# Substitutions in a nanobody against a DUF1902 protein

Picture an aspartate on a strand, with a glutamate and two valines for company. It belongs to our target, a DUF1902 domain-containing protein from Nitrobacteraceae, and our binder is a nanobody. Every structure here comes from a model, and every effect on binding is predicted from those structures rather than measured.

The target: MSPLVIRVDYDEEAGVWVAQSDQIPLVTEADTFEILYRKMPDLIQDVLADNGDPRAGADVPFELITQSNAKPRFRVA

The starting nanobody: QVQLVESGGGLVQAGASLRLSCAASGSLVNARYAILGWYRQAPGKQRELVAAIYTGNGNTNYADSVKGRFTISRDRAKNMVYLQMNSLKPEDTAVYYCNFMRTEGSRAYNSWGQGTQVTVSS

Predicted complex (target, then binder):
Amino acid sequence: MSPLVIRVDYDEEAGVWVAQSDQIPLVTEADTFEILYRKMPDLIQDVLADNGDPRAGADVPFELITQSNAKPRFRVA
Amino acid sequence: QVQLVESGGGLVQAGASLRLSCAASGSLVNARYAILGWYRQAPGKQRELVAAIYTGNGNTNYADSVKGRFTISRDRAKNMVYLQMNSLKPEDTAVYYCNFMRTEGSRAYNSWGQGTQVTVSS
Repeated sequence: MSPLVIRVDYDEEAGVWVAQSDQIPLVTEADTFEILYRKMPDLIQDVLADNGDPRAGADVPFELITQSNAKPRFRVA
Repeated sequence: QVQLVESGGGLVQAGASLRLSCAASGSLVNARYAILGWYRQAPGKQRELVAAIYTGNGNTNYADSVKGRFTISRDRAKNMVYLQMNSLKPEDTAVYYCNFMRTEGSRAYNSWGQGTQVTVSS
């Protein structure tokens, strides 16, 4: 069974981390990555149950994935 | 609290189009991180996601069975959500529900509309 993929990005304007899934209808935010990680098990189960997904109540592996760029501080001429 | 009212269902022939509308109101309807969506339930089957739109960034998600045929859209100013259904098939026959989902802490909270019947005859 493939893990559920949860994409995580930082919302600079709101000052929070945002987690979204393309596989189940889930979006949430938290002040830190740790809080996102800790809240995911219960939240995933709630969403699966609310959608009648047969995975509700079973062990559901998930991944938190974030991507960024190492941008240069100043451009070198 | 979010309240949702669907409209636009009906009986149509296979291949026809319908547009469902959902009026959303309430104190949390403009939440930055929430999901507005359409679900459907056919007799004897589990309720399934059809299409969703994320309120913050406008990203959309579709069930595989409707991709290319259905389009979800939102009029933020009027607090309306639409489902344009093209090339309808008998297997699209179901009650269609508008949904609003938000999170608080580690819990998801859903609001559902009353549903609107869509029947597609062969």

Numbering is sequential along each chain, with no antibody scheme. That aspartate is the target's D11, and the binder's CDR1 meets it. CDR2 lies near target Q20, and CDR3 runs along a target helix. Each variant is compared with the best design so far, which we call the reference.

## N59Y+Y109V

We begin with binder N59 in CDR2, which only grazes target R7 and Q20, and Y109 in CDR3, which makes no lasting contact. With both substituted, predicted affinity rises, and this becomes the reference. Y59 packs against target D22, while V109 still finds no steady partner. The ring's reach is a plausible reason, though this variant alone cannot divide the credit.

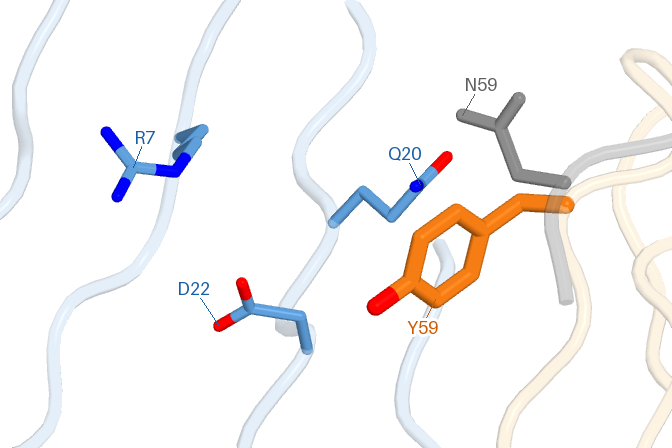
N59Y near target R7, Q20 and D22, with the old side chain gray, the new one orange and target residues blue. Each close-up shows one of several predicted models, with close polar atoms joined by dashes; the text goes by what most predictions agree on, which may be fewer bonds.

## Y33G

Binder Y33, in CDR1, hydrogen-bonds to target D11 and packs on D11, V16, V18, V27 and E29. Replace it with glycine, and the modelled interaction gets far weaker. No reliable pose emerges. Presumably we have removed an anchor, whose ring covers the valines while its hydroxyl serves the aspartate.

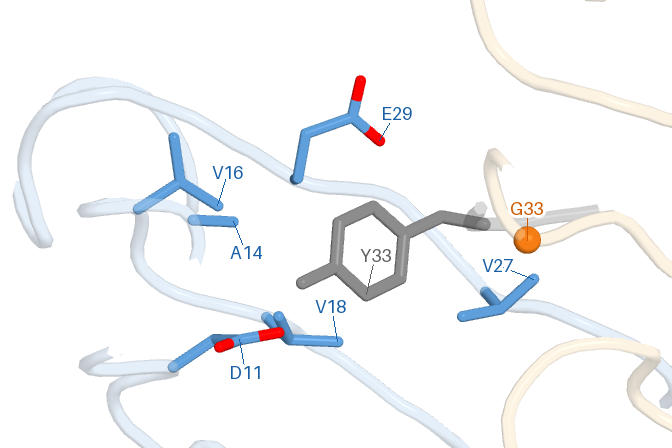
Y33G, superposed on the reference pose, with target D11, V16, V18, V27 and E29.

## Y54F

In CDR2, Y54 rests on target Q20 and V27 and hydrogen-bonds to the backbone of S21. Without its hydroxyl, predicted affinity holds about level, and we keep the reference. F54 loses that bond but adds packing on target P25 and L26, and binder R107 gains a salt bridge to target D42. These changes may offset one another.

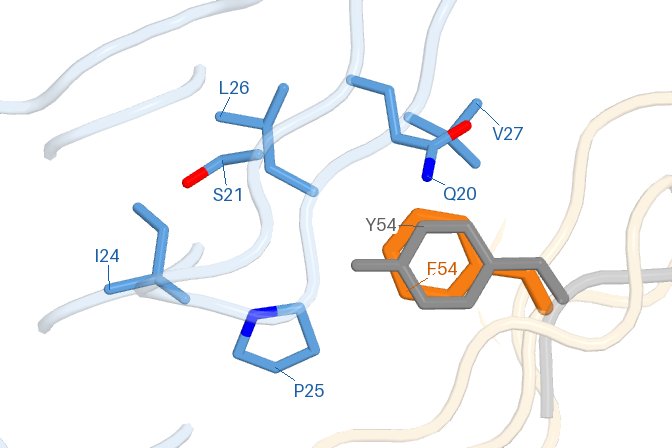
Y54F among target Q20, S21, P25, L26 and V27.

## S106G

Over in CDR3, S106 packs on target K39 and shares a backbone hydrogen bond with L43. Glycine here weakens the modelled interaction. It only brushes the helix, binder G105 loses its backbone bond to K39, and Y33 loses contact with target V27. A more flexible loop may hold its backbone in place less well.

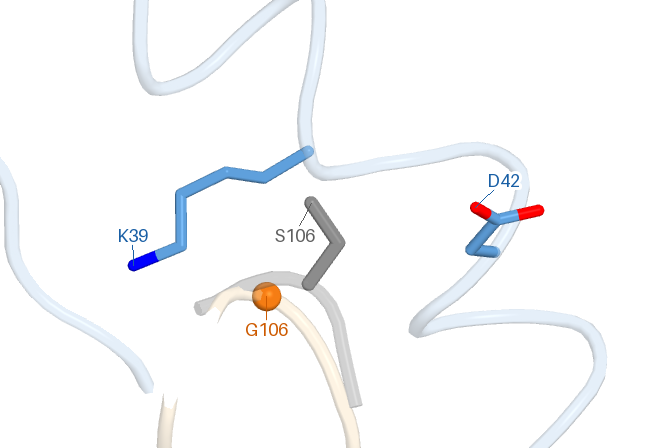
S106G beside target K39 and D42.

## Y33I+S106L

Now both Y33, on the strands around target D11, and S106, against target K39, become aliphatic. Predicted affinity falls. The binder adopts a different pose, with I33 on target A14, V16 and E29, and L106 on target I35 and R38. Isoleucine cannot hydrogen-bond to D11, but either substitution could be responsible.

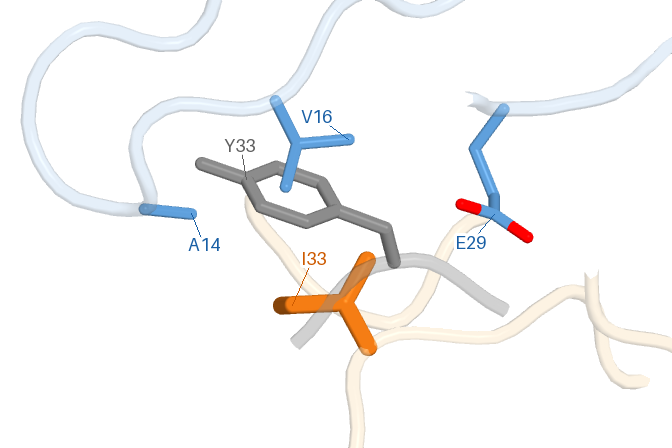
Y33I in the superposed designs, with target A14, V16 and E29.

## T103S

T103, in CDR3, hydrogen-bonds to target T28 and packs on T28 and L43. Take away a methyl group, and the modelled interaction gets stronger, so S103 joins the reference. Serine keeps the hydrogen bond and the L43 contact, and binder R107 pairs with target D42. A smaller residue may let the loop settle, but the contacts leave this uncertain: the same salt bridge appears in Y54F without a gain.

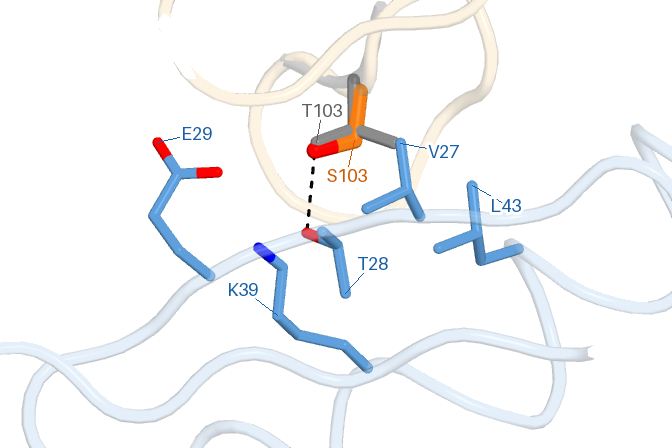
T103S near target T28, K39 and L43.

## R32I+A34Y

Back in CDR1, R32 packs on target A14, and A34 just reaches target V27. This pair of substitutions lowers predicted affinity. I32 merely skims target E29, Y34 gains nothing from its bulk, and binder Y54 loses its packing on V27. Removing a positive charge near target D11 and E13 may contribute, though neither substitution is tested alone.

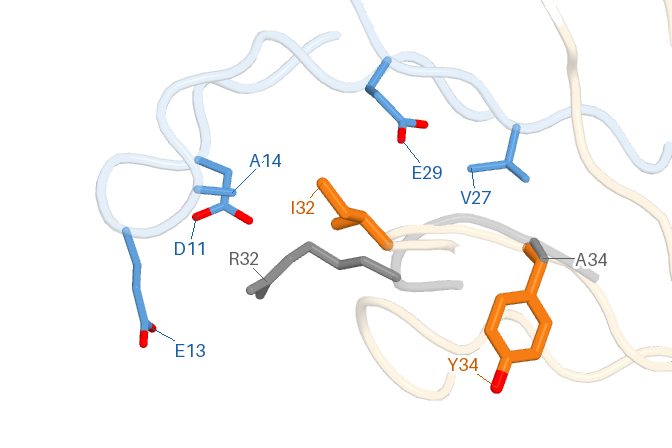
R32I+A34Y with target D11, E13, A14, V27 and E29.

## Y33D+S103R

Here we put charges in place of Y33, the partner of target D11, and S103, the partner of target T28. Predicted affinity drops steeply, and the model finds no convincing pose. Aspartate would face the target's acidic D11 and E29, and arginine may be too large for the serine's spot. Either could be enough.

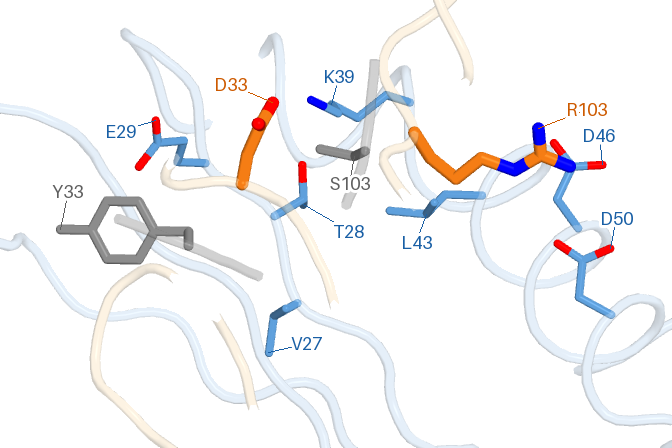
Y33D+S103R, shown with target V27, T28, E29, K39 and L43.

## Y59N

What happens if Y59, packed on target D22, returns to asparagine? The modelled interaction gets weaker, so tyrosine stays. N59 is again barely within reach of target R7 and Q20. Because V109 remains in place, we can now say that Y59 helps in its own right, probably by reaching D22.

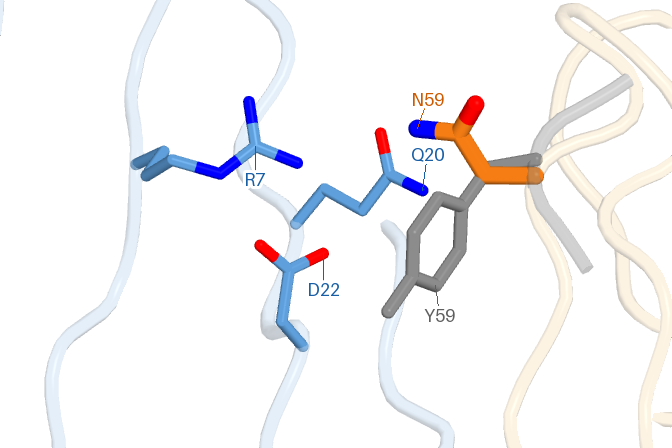
Y59N near target R7, Q20 and D22.

## A34S+I35A

Binder A34 grazes target V27, while its neighbour I35 packs on target P25, L26 and V27. Substituting both makes the modelled interaction much weaker. S34 and A35 each scarcely reach V27. New packing appears elsewhere, but binder Y33 no longer packs on target D11, and R107 loses its bridge to target D42. Uncovering a hydrophobic patch is the likely cost, although I35A is not isolated.

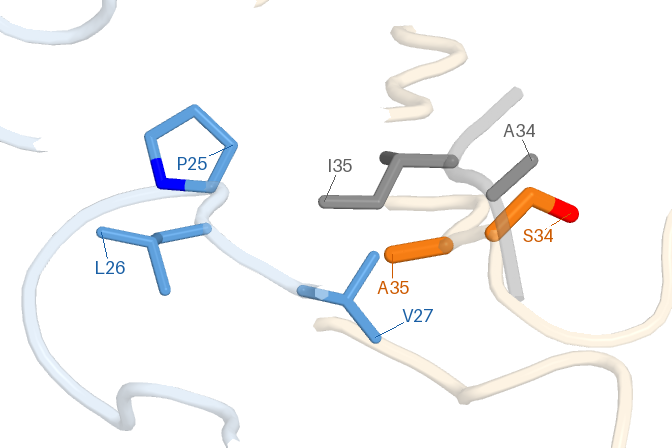
A34S+I35A against target P25, L26 and V27.

## G105F

G105, in CDR3, bonds to target K39 through its backbone. With phenylalanine there, predicted affinity falls sharply, and no pose can be trusted. The loop may sit too close to the helix for a ring, or need a backbone shape that favors glycine.

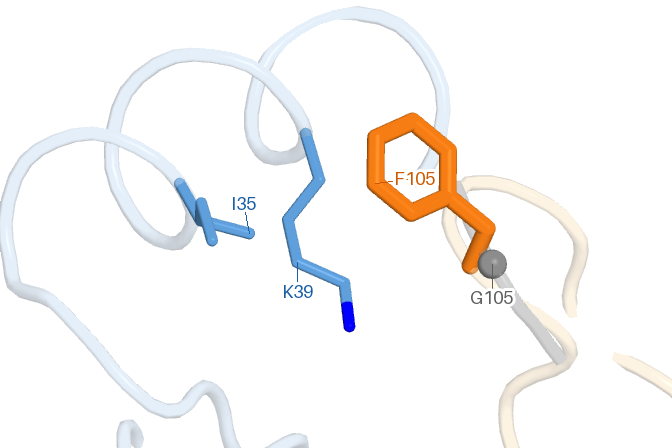
G105F beside target I35 and K39.

## G56Y

Another glycine, G56 in CDR2, has no steady contact with the target. Tyrosine here strengthens the modelled interaction and enters the reference. Y56 hydrogen-bonds to target D9 and packs on D9, D11 and V18. That new surface apparently outweighs the packing lost between binder R32 and target A14, and between Y33 and D11.

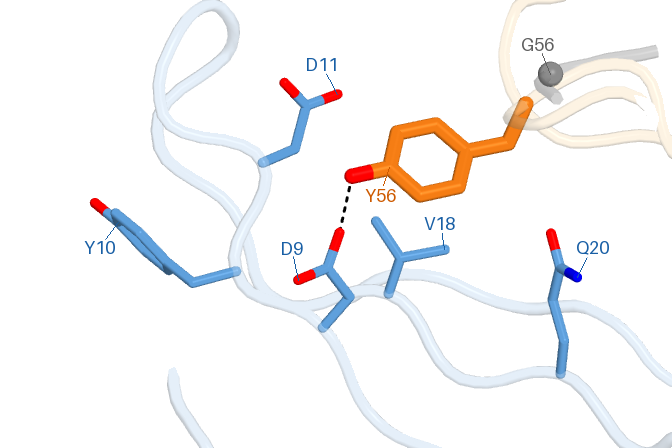
G56Y with target D9, D11, V18 and Q20.

## Y33L+G105A

Y33 still bonds to target D11 and covers V16, V18 and E29, and G105 still bonds to target K39. Leucine and alanine in their places bring a large fall in predicted affinity. L33 packs on target V18, V27 and E29 without the D11 bond, A105 makes no stable contact, and binder S103 loses its bond to target T28. Lost hydrogen bonds at both ends of the site may explain it, but we cannot apportion the blame.

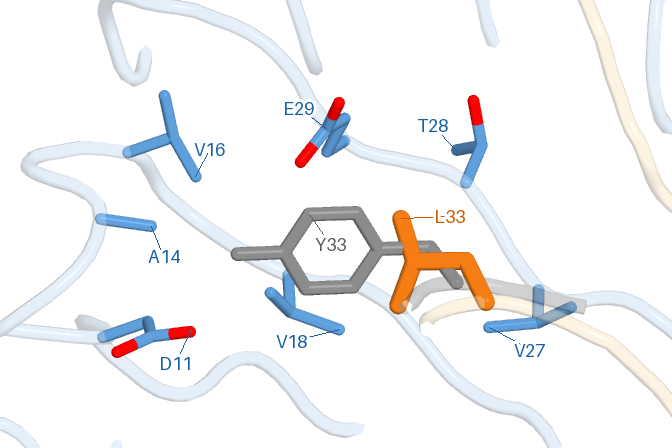
Y33L among target D11, V16, V18, V27 and E29.

## Y56I+S103Q

Y56 engages target D9, D11 and V18, while S103 sits on target T28 and L43. When both change, the modelled interaction gets far weaker. I56 hardly meets the strands, and Q103 trades the T28 hydrogen bond for one to the backbone of target V27. Lost coverage at 56, crowding at 103, or both could be at work.

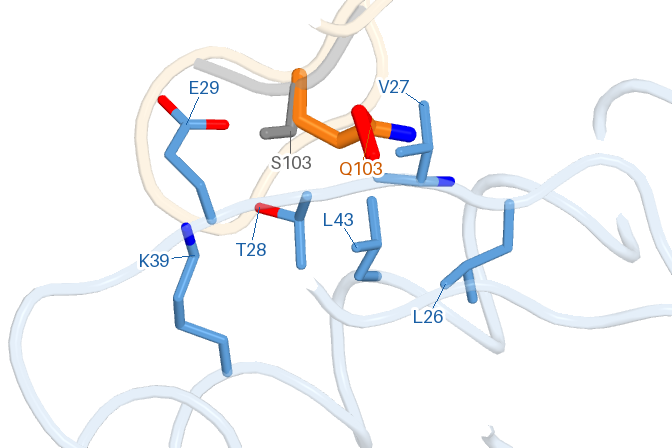
S103Q near target V27, T28, K39 and L43.

## Y56M

Now Y56 alone, with its bond to target D9 and its packing on D9, D11 and V18, gives way to methionine. Predicted affinity falls. M56 keeps only the V18 contact, suggesting that a flexible hydrophobic chain serves the valine but offers the aspartates little.

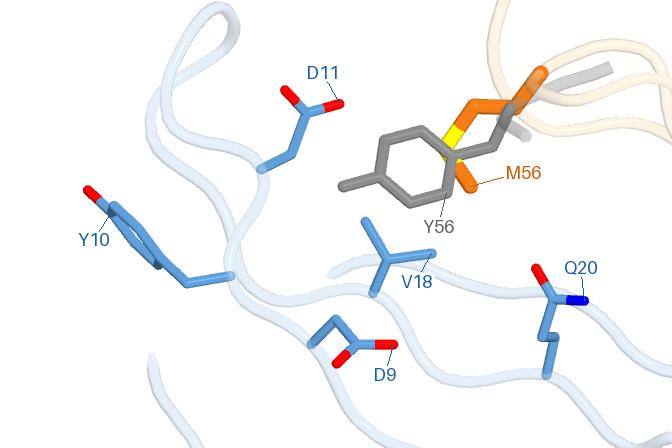
Y56M with target D9, D11 and V18.

## Y56F+N57I

This variant removes the hydroxyl of Y56, bonded to target D9, and the amide of N57, bonded to target Q20. The modelled interaction gets weaker. F56 packs on target D11 and V18, and I57 on D9 and Q20, but both hydrogen bonds are gone, as is binder Y59's contact with target D22. Packing seems a poor exchange for these polar contacts, though the two effects remain entangled.

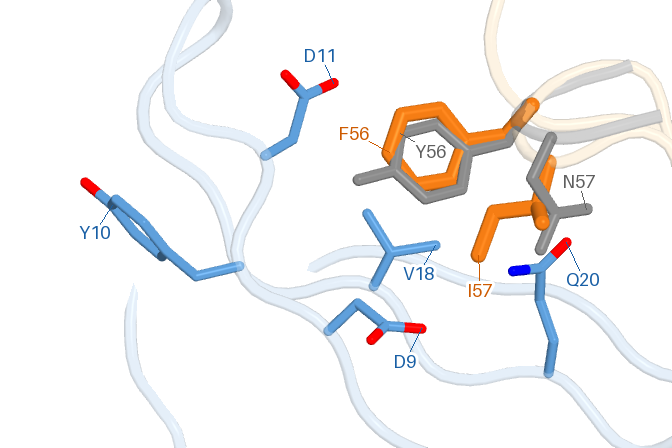
Y56F+N57I with target D9, D11, V18 and Q20.

## G56Y+N59Y+T103S+Y109V

These are the substitutions we carry forward. Together they give the best design, with a confidently modelled interface and predicted affinity far above the start.

The final nanobody: QVQLVESGGGLVQAGASLRLSCAASGSLVNARYAILGWYRQAPGKQRELVAAIYTYNGYTNYADSVKGRFTISRDRAKNMVYLQMNSLKPEDTAVYYCNFMRSEGSRAVNSWGQGTQVTVSS

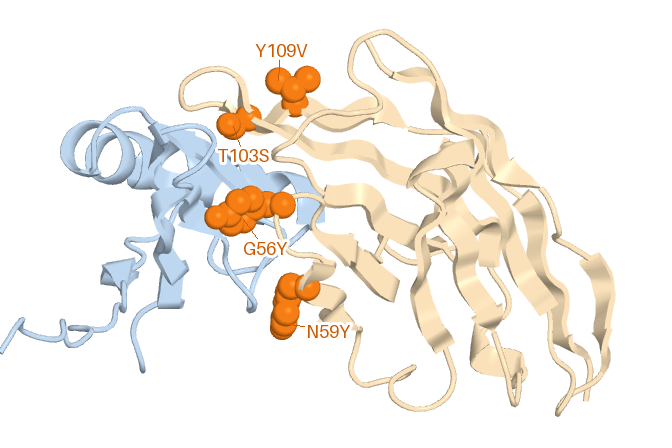
The final complex, with the target pale blue, the binder pale orange and the substituted side chains as orange spheres.

So what does this target want? On its strands, where aspartates lie beside valines, the predictions favor tyrosines at binder positions 33 and 56, each offering a ring for packing and a hydroxyl for D11 or D9. They also favor Y59 against target D22 and, less directly, a substantial hydrophobic residue at 35 over target P25, L26 and V27. Position 54 accepts tyrosine or phenylalanine.

In CDR3, the predictions favor small residues: S103 at target T28, and G105 and S106 bonding through their backbones to the helix. Binder R32 and R107 meet the acidic surroundings with salt bridges, and N57 bonds to target Q20, though none is tested alone. By these predictions, we should avoid stripping the rings from 33, 56 or 59, putting bulk at 105 and probably 103, or loosening the loop with glycine at 106.